Client: The target is an ArpU family transcriptional regulator.

Target sequence: MEQLAFFPEITNEEYKDIQREVAKALLNYRALKVRMINQEECAAENISSPFVEIRNTKKIKDIKYIQMKRALEHALDPEQREIIERKYLNNGLMSDKAVKAQMMMENNWFYTQKRHAIMALAEALLII

Starting minibinder: MSEETFRKFVELRQIAYAALVERAAGDPALQKRFIAIYRRIYRKAVRTGDVDAGIAQLKRELAQ

The predicted pose of the binder on its target:
Amino acid sequence: MEQLAFFPEITNEEYKDIQREVAKALLNYRALKVRMINQEECAAENISSPFVEIRNTKKIKDIKYIQMKRALEHALDPEQREIIERKYLNNGLMSDKAVKAQMMMENNWFYTQKRHAIMALAEALLII
Amino acid sequence: MSEETFRKFVELRQIAYAALVERAAGDPALQKRFIAIYRRIYRKAVRTGDVDAGIAQLKRELAQ
């Protein structure tokens, strides 16, 4: 057996931790998207932000935005991306039951695709 | 995939879902037929990259 293919299975507890971190990053991305729109508006108006800057974290936030955007665009197939967008990004956190119904997916297929999407994002974001 | 292509996949699903809810409510056999039509067209659109053709075909087949 080739050692290149050997990799211990991810435990249920490990997956739970990975899902939690990816979900946190996705929910934060909602704010980063709005932040990017506001930055573009300030640039177009030739002004600094009209609100007080308490923390100087612009570089990290710009990088987080770009990395998540890139992951969503390139790491997922259309069905996987749509699951993630409906679940986490469109109108707040939506239940899995509602997303599954809207996507007309069978139960096993939905959770398999959701798991694959979560793991692909985790890999693309260097969480694992 | 481009944002434009992704939005077209979302439109493809929304057309099928709207038909399911509006015309196949309470009819499991029709629901299964609509979903099967959608899945076949979706898979072809992924393979070919031509989602516009998929949208047109879905509208035609759901109208039957």

Consultant: Every structure and binding outcome here comes from prediction rather than measurement.

Client: What happens with F6E in the binder?

Consultant: It is predicted to bind much more weakly. F6, on the binder's first helix, rests against the target's R81, E82 and E85, whereas glutamate only grazes R81. The binder shifts, and its M1 loses a backbone hydrogen bond to target E73. Replacing a broad ring with a negative charge near acidic residues is probably costly.

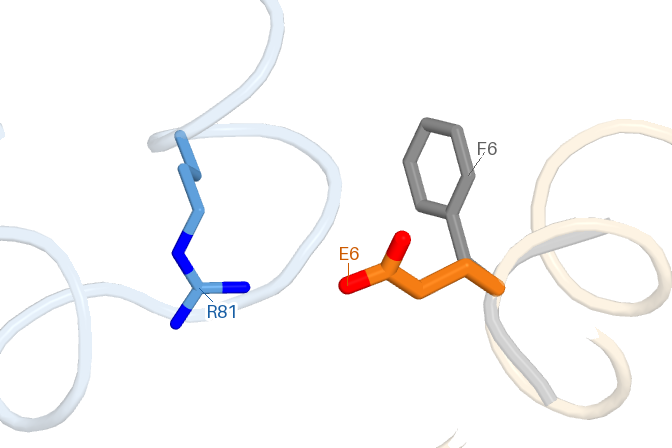
F6E near target R81, with the old binder laid onto the new pose, the old side chain in gray, the new one in orange and the target in blue. Dashes in these pictures mark polar contacts in a single prediction; the description keeps to bonds found in a majority of the models.

Client: How about F6H together with Y38R?

Consultant: That mutant ranks far lower than the parent, the best design so far. It has no reliably predicted placement, so its contacts are unknown. It replaces both the F6 ring and the second-helix tyrosine that lies against target M104, and I can't separate their effects.

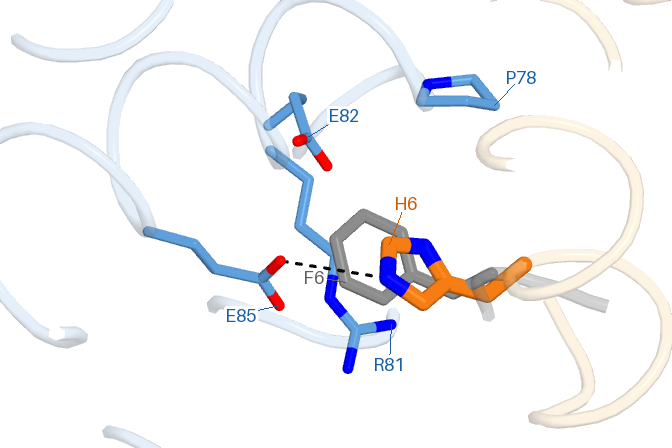
F6H with target P78, R81, E82 and E85.

Client: And F6I alone?

Consultant: Predicted affinity falls sharply, again without a dependable binding arrangement. Isoleucine is hydrophobic too, so greasiness alone seems insufficient. Its short, branched shape may be unable to cover the target's R81, E82 and E85 as a flat ring does.

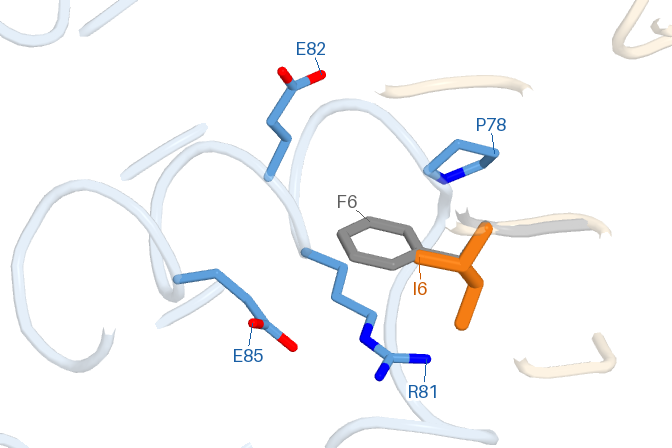
F6I laid onto the parent's pose, with target P78, R81, E82 and E85.

Client: What does Y42Q do?

Consultant: It is predicted to be harmless, ranking about level with the parent, which stays. The binder's Y42, on the second helix, hydrogen bonds to the backbone of target E79, while glutamine finds no lasting partner. That bond appears dispensable in this design.

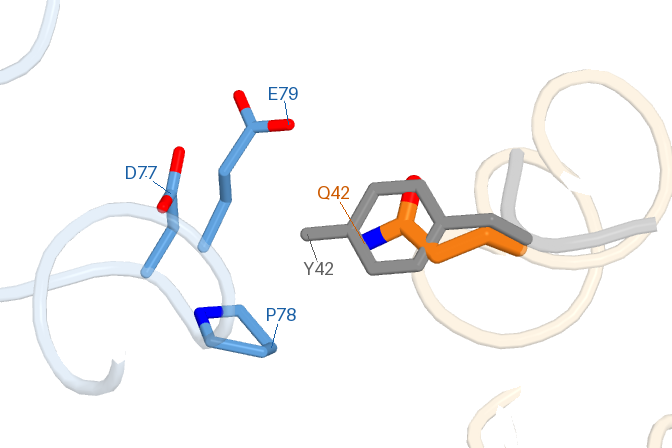
Y42Q beside target D77, P78 and E79.

Client: What about R13K?

Consultant: It is expected to reduce affinity. From the binder's first helix, R13 forms salt bridges with target E79 and E82 and a hydrogen bond to the backbone of M103. Lysine keeps the E82 bridge and touches target M103 and M104, but loses the other polar links. Arginine's branched tip probably reaches partners that lysine's single amine cannot engage together.

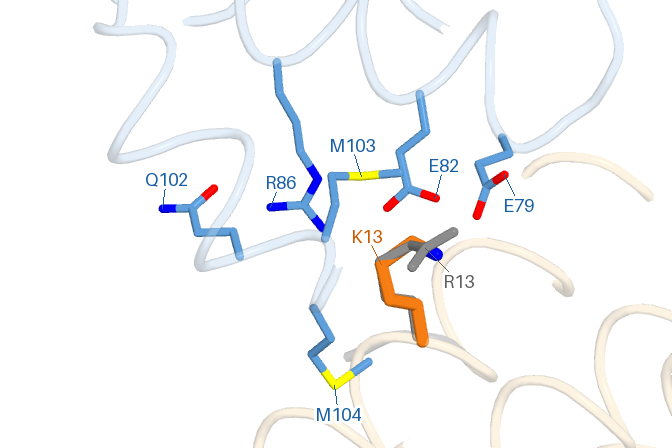
R13K among target E79, E82, R86, Q102, M103 and M104.

Client: How do R7K and A25P fare together?

Consultant: This mutant ranks higher and becomes the parent, carrying both mutations forward. Neither position, 7 in the first helix or 25 in the loop, holds a contact with the target before or after, and binder M1 stops leaning on target R81. The contacts don't explain the gain. Proline might stiffen the loop, but neither mutation can be credited alone.

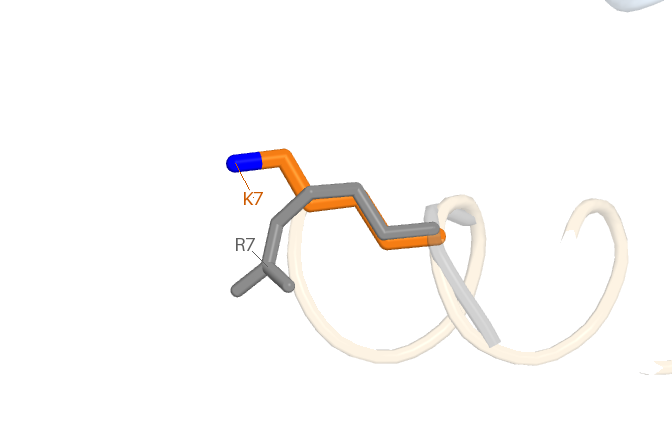
R7K, with no target residue near enough to draw.

Client: What about A18E with F34Y?

Consultant: Predicted affinity is essentially unchanged, and neither is kept. These positions, on the binder's first and second helices respectively, make no persistent target contact in either version, which may be why the added polarity is tolerated.

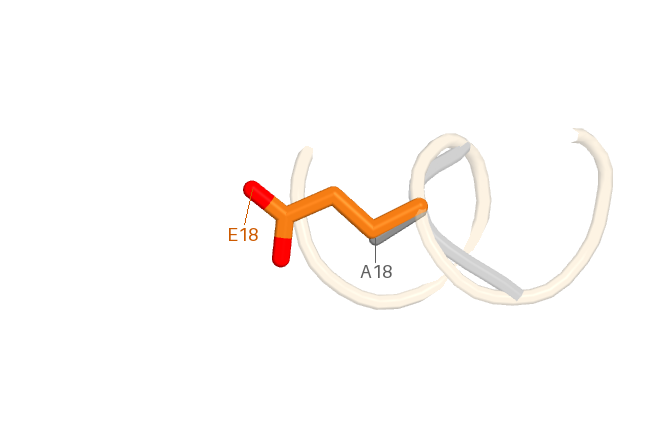
A18E, with no target residue within drawing range.

Client: And V10K with Y17N?

Consultant: The pair is predicted to bind more weakly. On the first helix, V10 sits against target E82, while lysine only brushes E82 and E85. Binder Y17 covers target Q102 and M104; asparagine still meets M104 and hydrogen bonds to the Q102 backbone. Binder A16 and I35 also lose touch with M104. The lost packing may outweigh the new bond, though either mutation could be responsible.

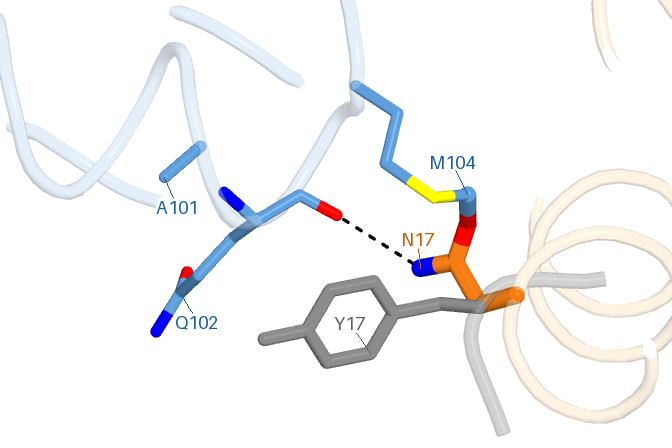
Y17N with target A101, Q102 and M104.

Client: What comes of A16S?

Consultant: Predicted affinity rises greatly, so S16 joins K7 and P25 in the parent. Like alanine, serine nestles against target M104 from the first helix. The gains appear elsewhere: binder Y17 reaches target A101, binder Y38 hydrogen bonds to target E79, and binder R39 bonds to the backbone of target M103. Serine may let both helices settle more favorably around this patch.

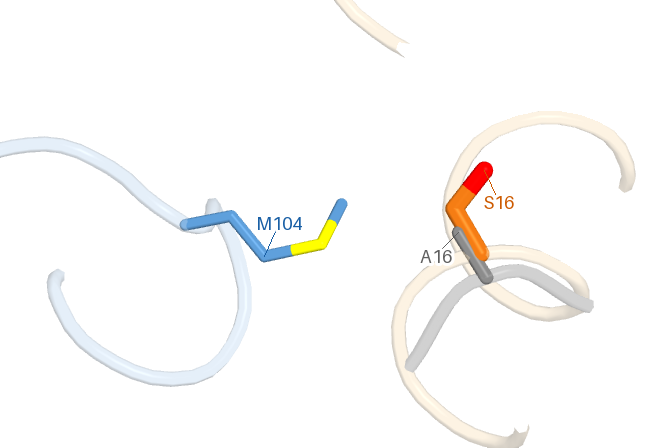
A16S next to target M104.

Client: How about R39E with Y42S?

Consultant: Together they are predicted to be very harmful. On the parent's second helix, R39 has a salt bridge to target E79 as well as its bond to M103, and Y42 lies over target P78 and E79 while bonding to the latter's backbone. Neither replacement keeps a stable contact. Since Y42Q is tolerated in the starting design, I suspect the charge reversal near E79, but this pair doesn't isolate it.

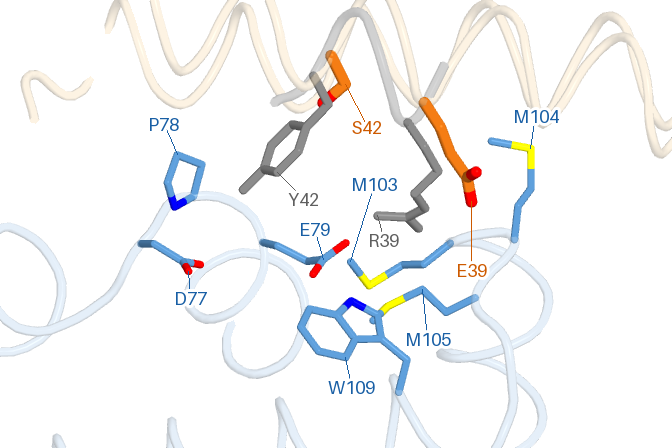
R39E and Y42S with target D77, P78, E79, M103, M104, M105 and W109.

Client: What about S16M and V46M?

Consultant: The mutant ranks far lower. Methionine at binder position 16 loses serine's contact with target M104. On the second helix, V46 touches target P78, and methionine there extends to D77 too. Binder F6 also parts from target E82, and binder Y17 from target A101. Position 16 may only have room for a small residue, although V46M could share the blame.

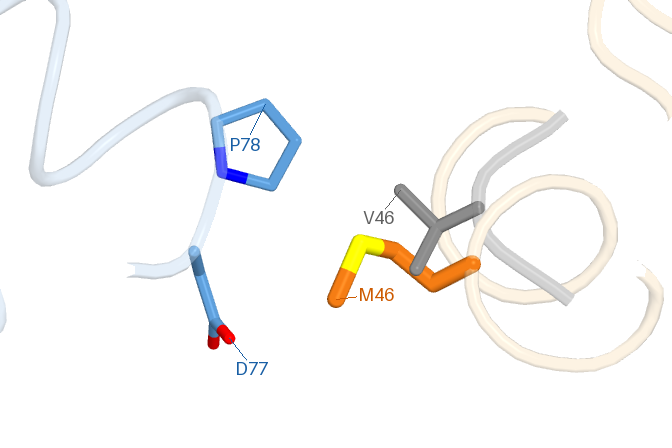
V46M beside target D77 and P78.

Client: And F6R combined with R39F?

Consultant: They are expected to reduce affinity severely. No trustworthy arrangement emerges, so I can only describe what is removed: the ring lying on target R81, E82 and E85, and the positive charge paired with target E79. Either loss could matter.

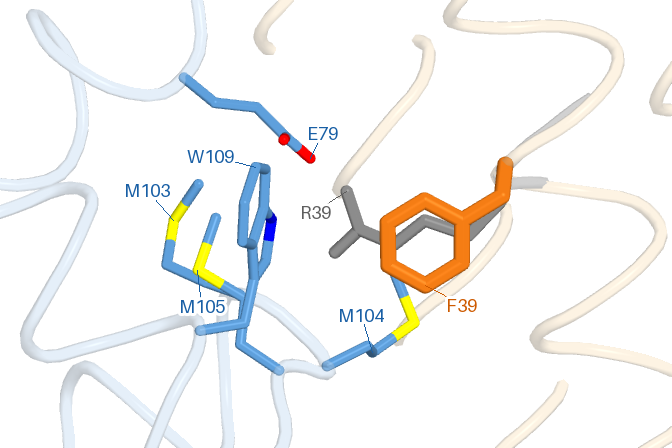
R39F laid onto the parent's pose, with target E79, M103, M104, M105 and W109.

Client: What happens with Y42S plus V46D?

Consultant: Predicted affinity falls steeply. Both original side chains touch target P78, with the tyrosine also engaging E79, and neither replacement holds on to the target. Binder F9 loses P78 as well. A proline ring presents a nonpolar surface, which serine and aspartate probably cover poorly, and aspartate may also be unwelcome near target D77.

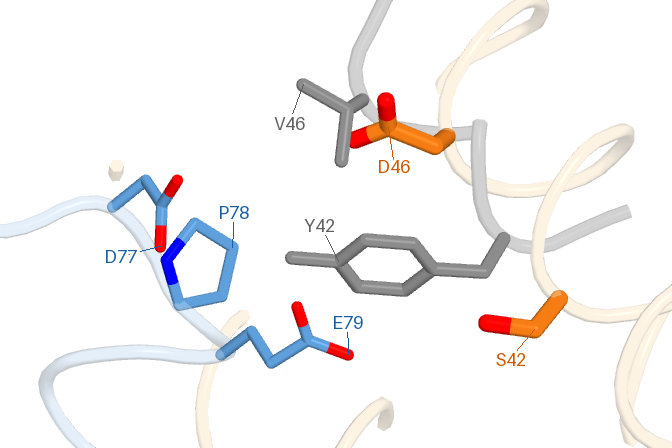
Y42S and V46D with target D77, P78 and E79.

Client: How does F6N with F9Y compare?

Consultant: It is predicted to bind far more weakly. Asparagine retains contact with target R81 and hydrogen bonds to E85, but gives up the ring's packing on E82 and E85. At position 9 on the first helix, tyrosine meets target P78 just as phenylalanine does. The earlier single mutations make F6N the likelier cause, without clearing F9Y.

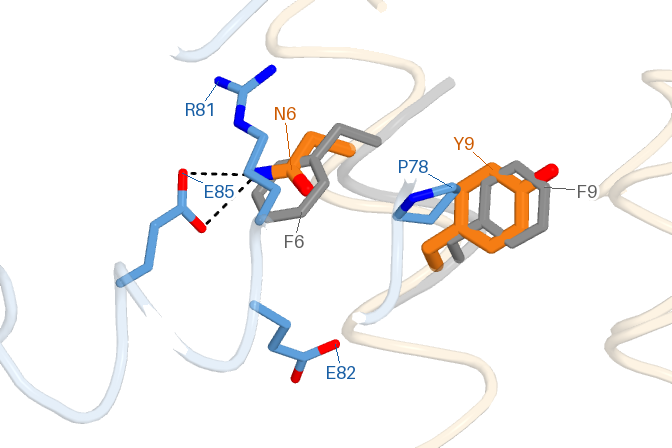
F6N and F9Y with target P78, R81, E82 and E85.

Client: What about Q14I?

Consultant: It ranks much lower. Both glutamine and isoleucine merely skim target R86 from the first helix, so the local contacts don't explain so large a drop. Farther away, binder Y38 and R39 lose their hydrogen bonds to target E79 and M103 respectively. Those bonds arrive with A16S, suggesting that the fit is easily disturbed.

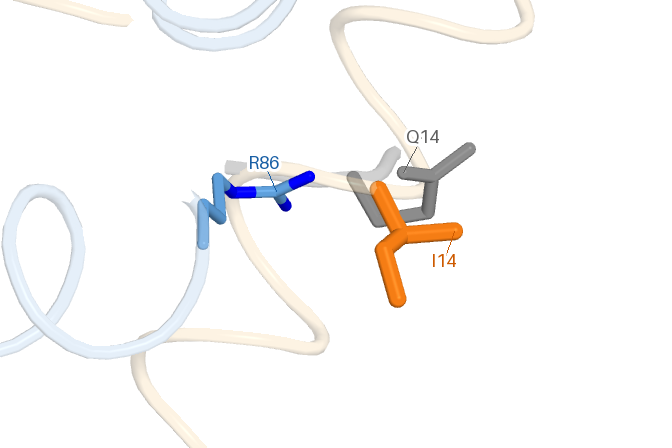
Q14I near target R86.

Client: And Y38K?

Consultant: That mutation is predicted to be strongly harmful. In the parent, Y38 lies against target E79 and M104 and hydrogen bonds to E79; with lysine, the binder cannot be placed with confidence. Tyrosine offers both a ring for the methionine and a hydroxyl for the glutamate, and a flexible positive side chain is apparently no substitute.

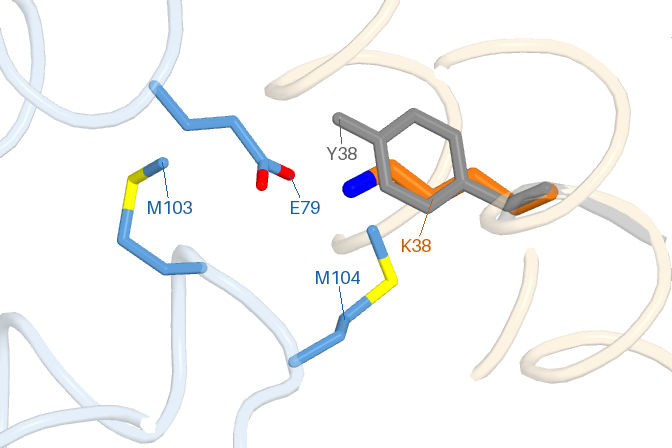
Y38K laid onto the parent's pose, with target E79, M103 and M104.

Client: What does F6Q do?

Consultant: It is expected to reduce affinity considerably. Glutamine stays against target R81 and adds a hydrogen bond to the backbone of P78, but no longer covers E82 and E85. A new polar bond seems a poor exchange for the ring's broad surface.

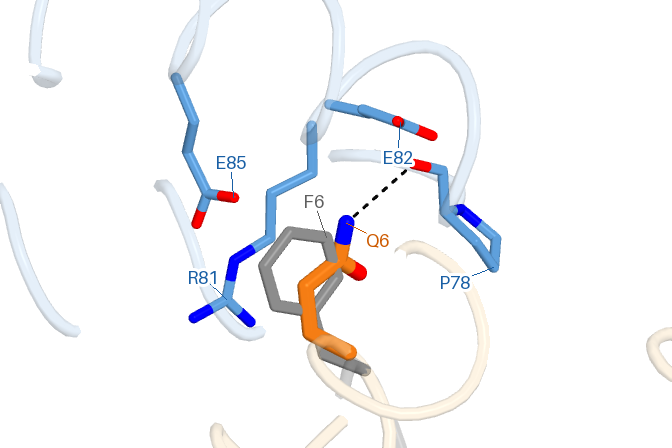
F6Q among target P78, R81, E82 and E85.

Client: How about F6L with Y38Q?

Consultant: This mutant ranks far lower than the parent. Leucine keeps the contacts with target R81 and E85 but misses E82. Glutamine still touches target M104, yet loses both the packing and the hydrogen bond at E79. Each seems to do only part of an aromatic residue's job, and their costs can't be separated.

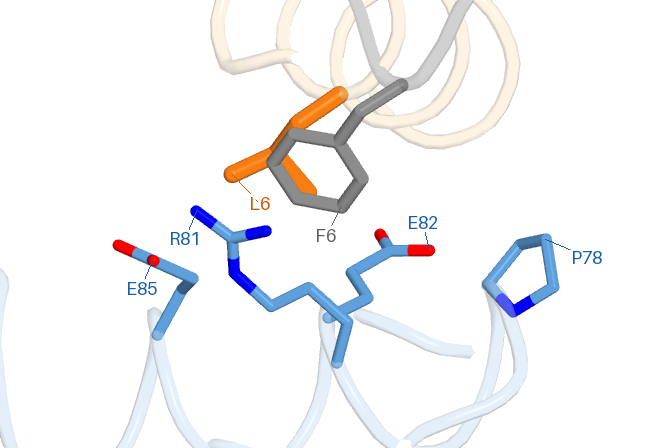
F6L beside target P78, R81, E82 and E85.

Client: Which design is best overall?

Consultant: The one carrying R7K, A16S and A25P, which is predicted to bind much more tightly than the starting design.

Its sequence: MSEETFKKFVELRQISYAALVERAPGDPALQKRFIAIYRRIYRKAVRTGDVDAGIAQLKRELAQ

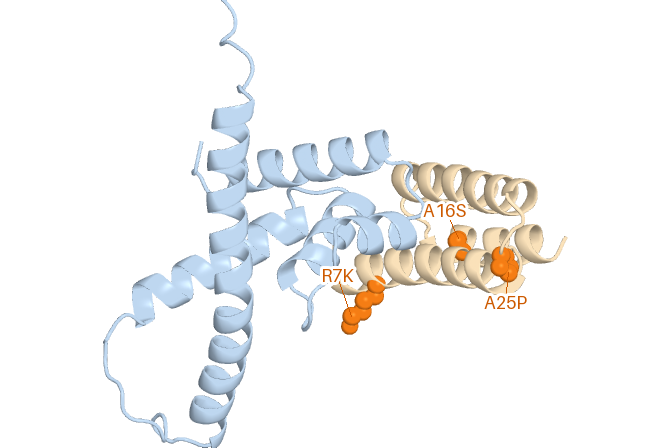
The whole final complex, with the target in pale blue, the binder in pale orange and the side chains that differ from the start as orange spheres.

Client: So what does this target want from a binder?

Consultant: The predictions favor phenylalanine at binder position 6, spread across target R81, E82 and E85. Although these residues are charged, their side chains have hydrocarbon stretches that a ring can lie on. Every mutant replacing F6 ranks far lower, whether the substitute is charged, polar or aliphatic.

For the target's acidic E79 and E82, they favor binder arginines at 39 and 13, which combine salt bridges with bonds to the target backbone. The case for R39 rests on paired mutations. Tyrosine is preferred at binder position 38, spanning target E79 and M104.

Around target M104, the favored binder has a small serine at 16 alongside Y17, L20 and I35. Target P78 is covered by binder M1, F9, Y42 and V46, although position 42 accepts glutamine in the starting design. The predictions also support keeping binder Q14 and the K7 and P25 pair, for reasons their direct contacts don't reveal.

They argue against lysine at 13 or 38 and, less certainly because the mutations come in pairs, against bulk at 16, acidic residues at 39 or 46, and trading the packing at 10 and 17 for more polar side chains.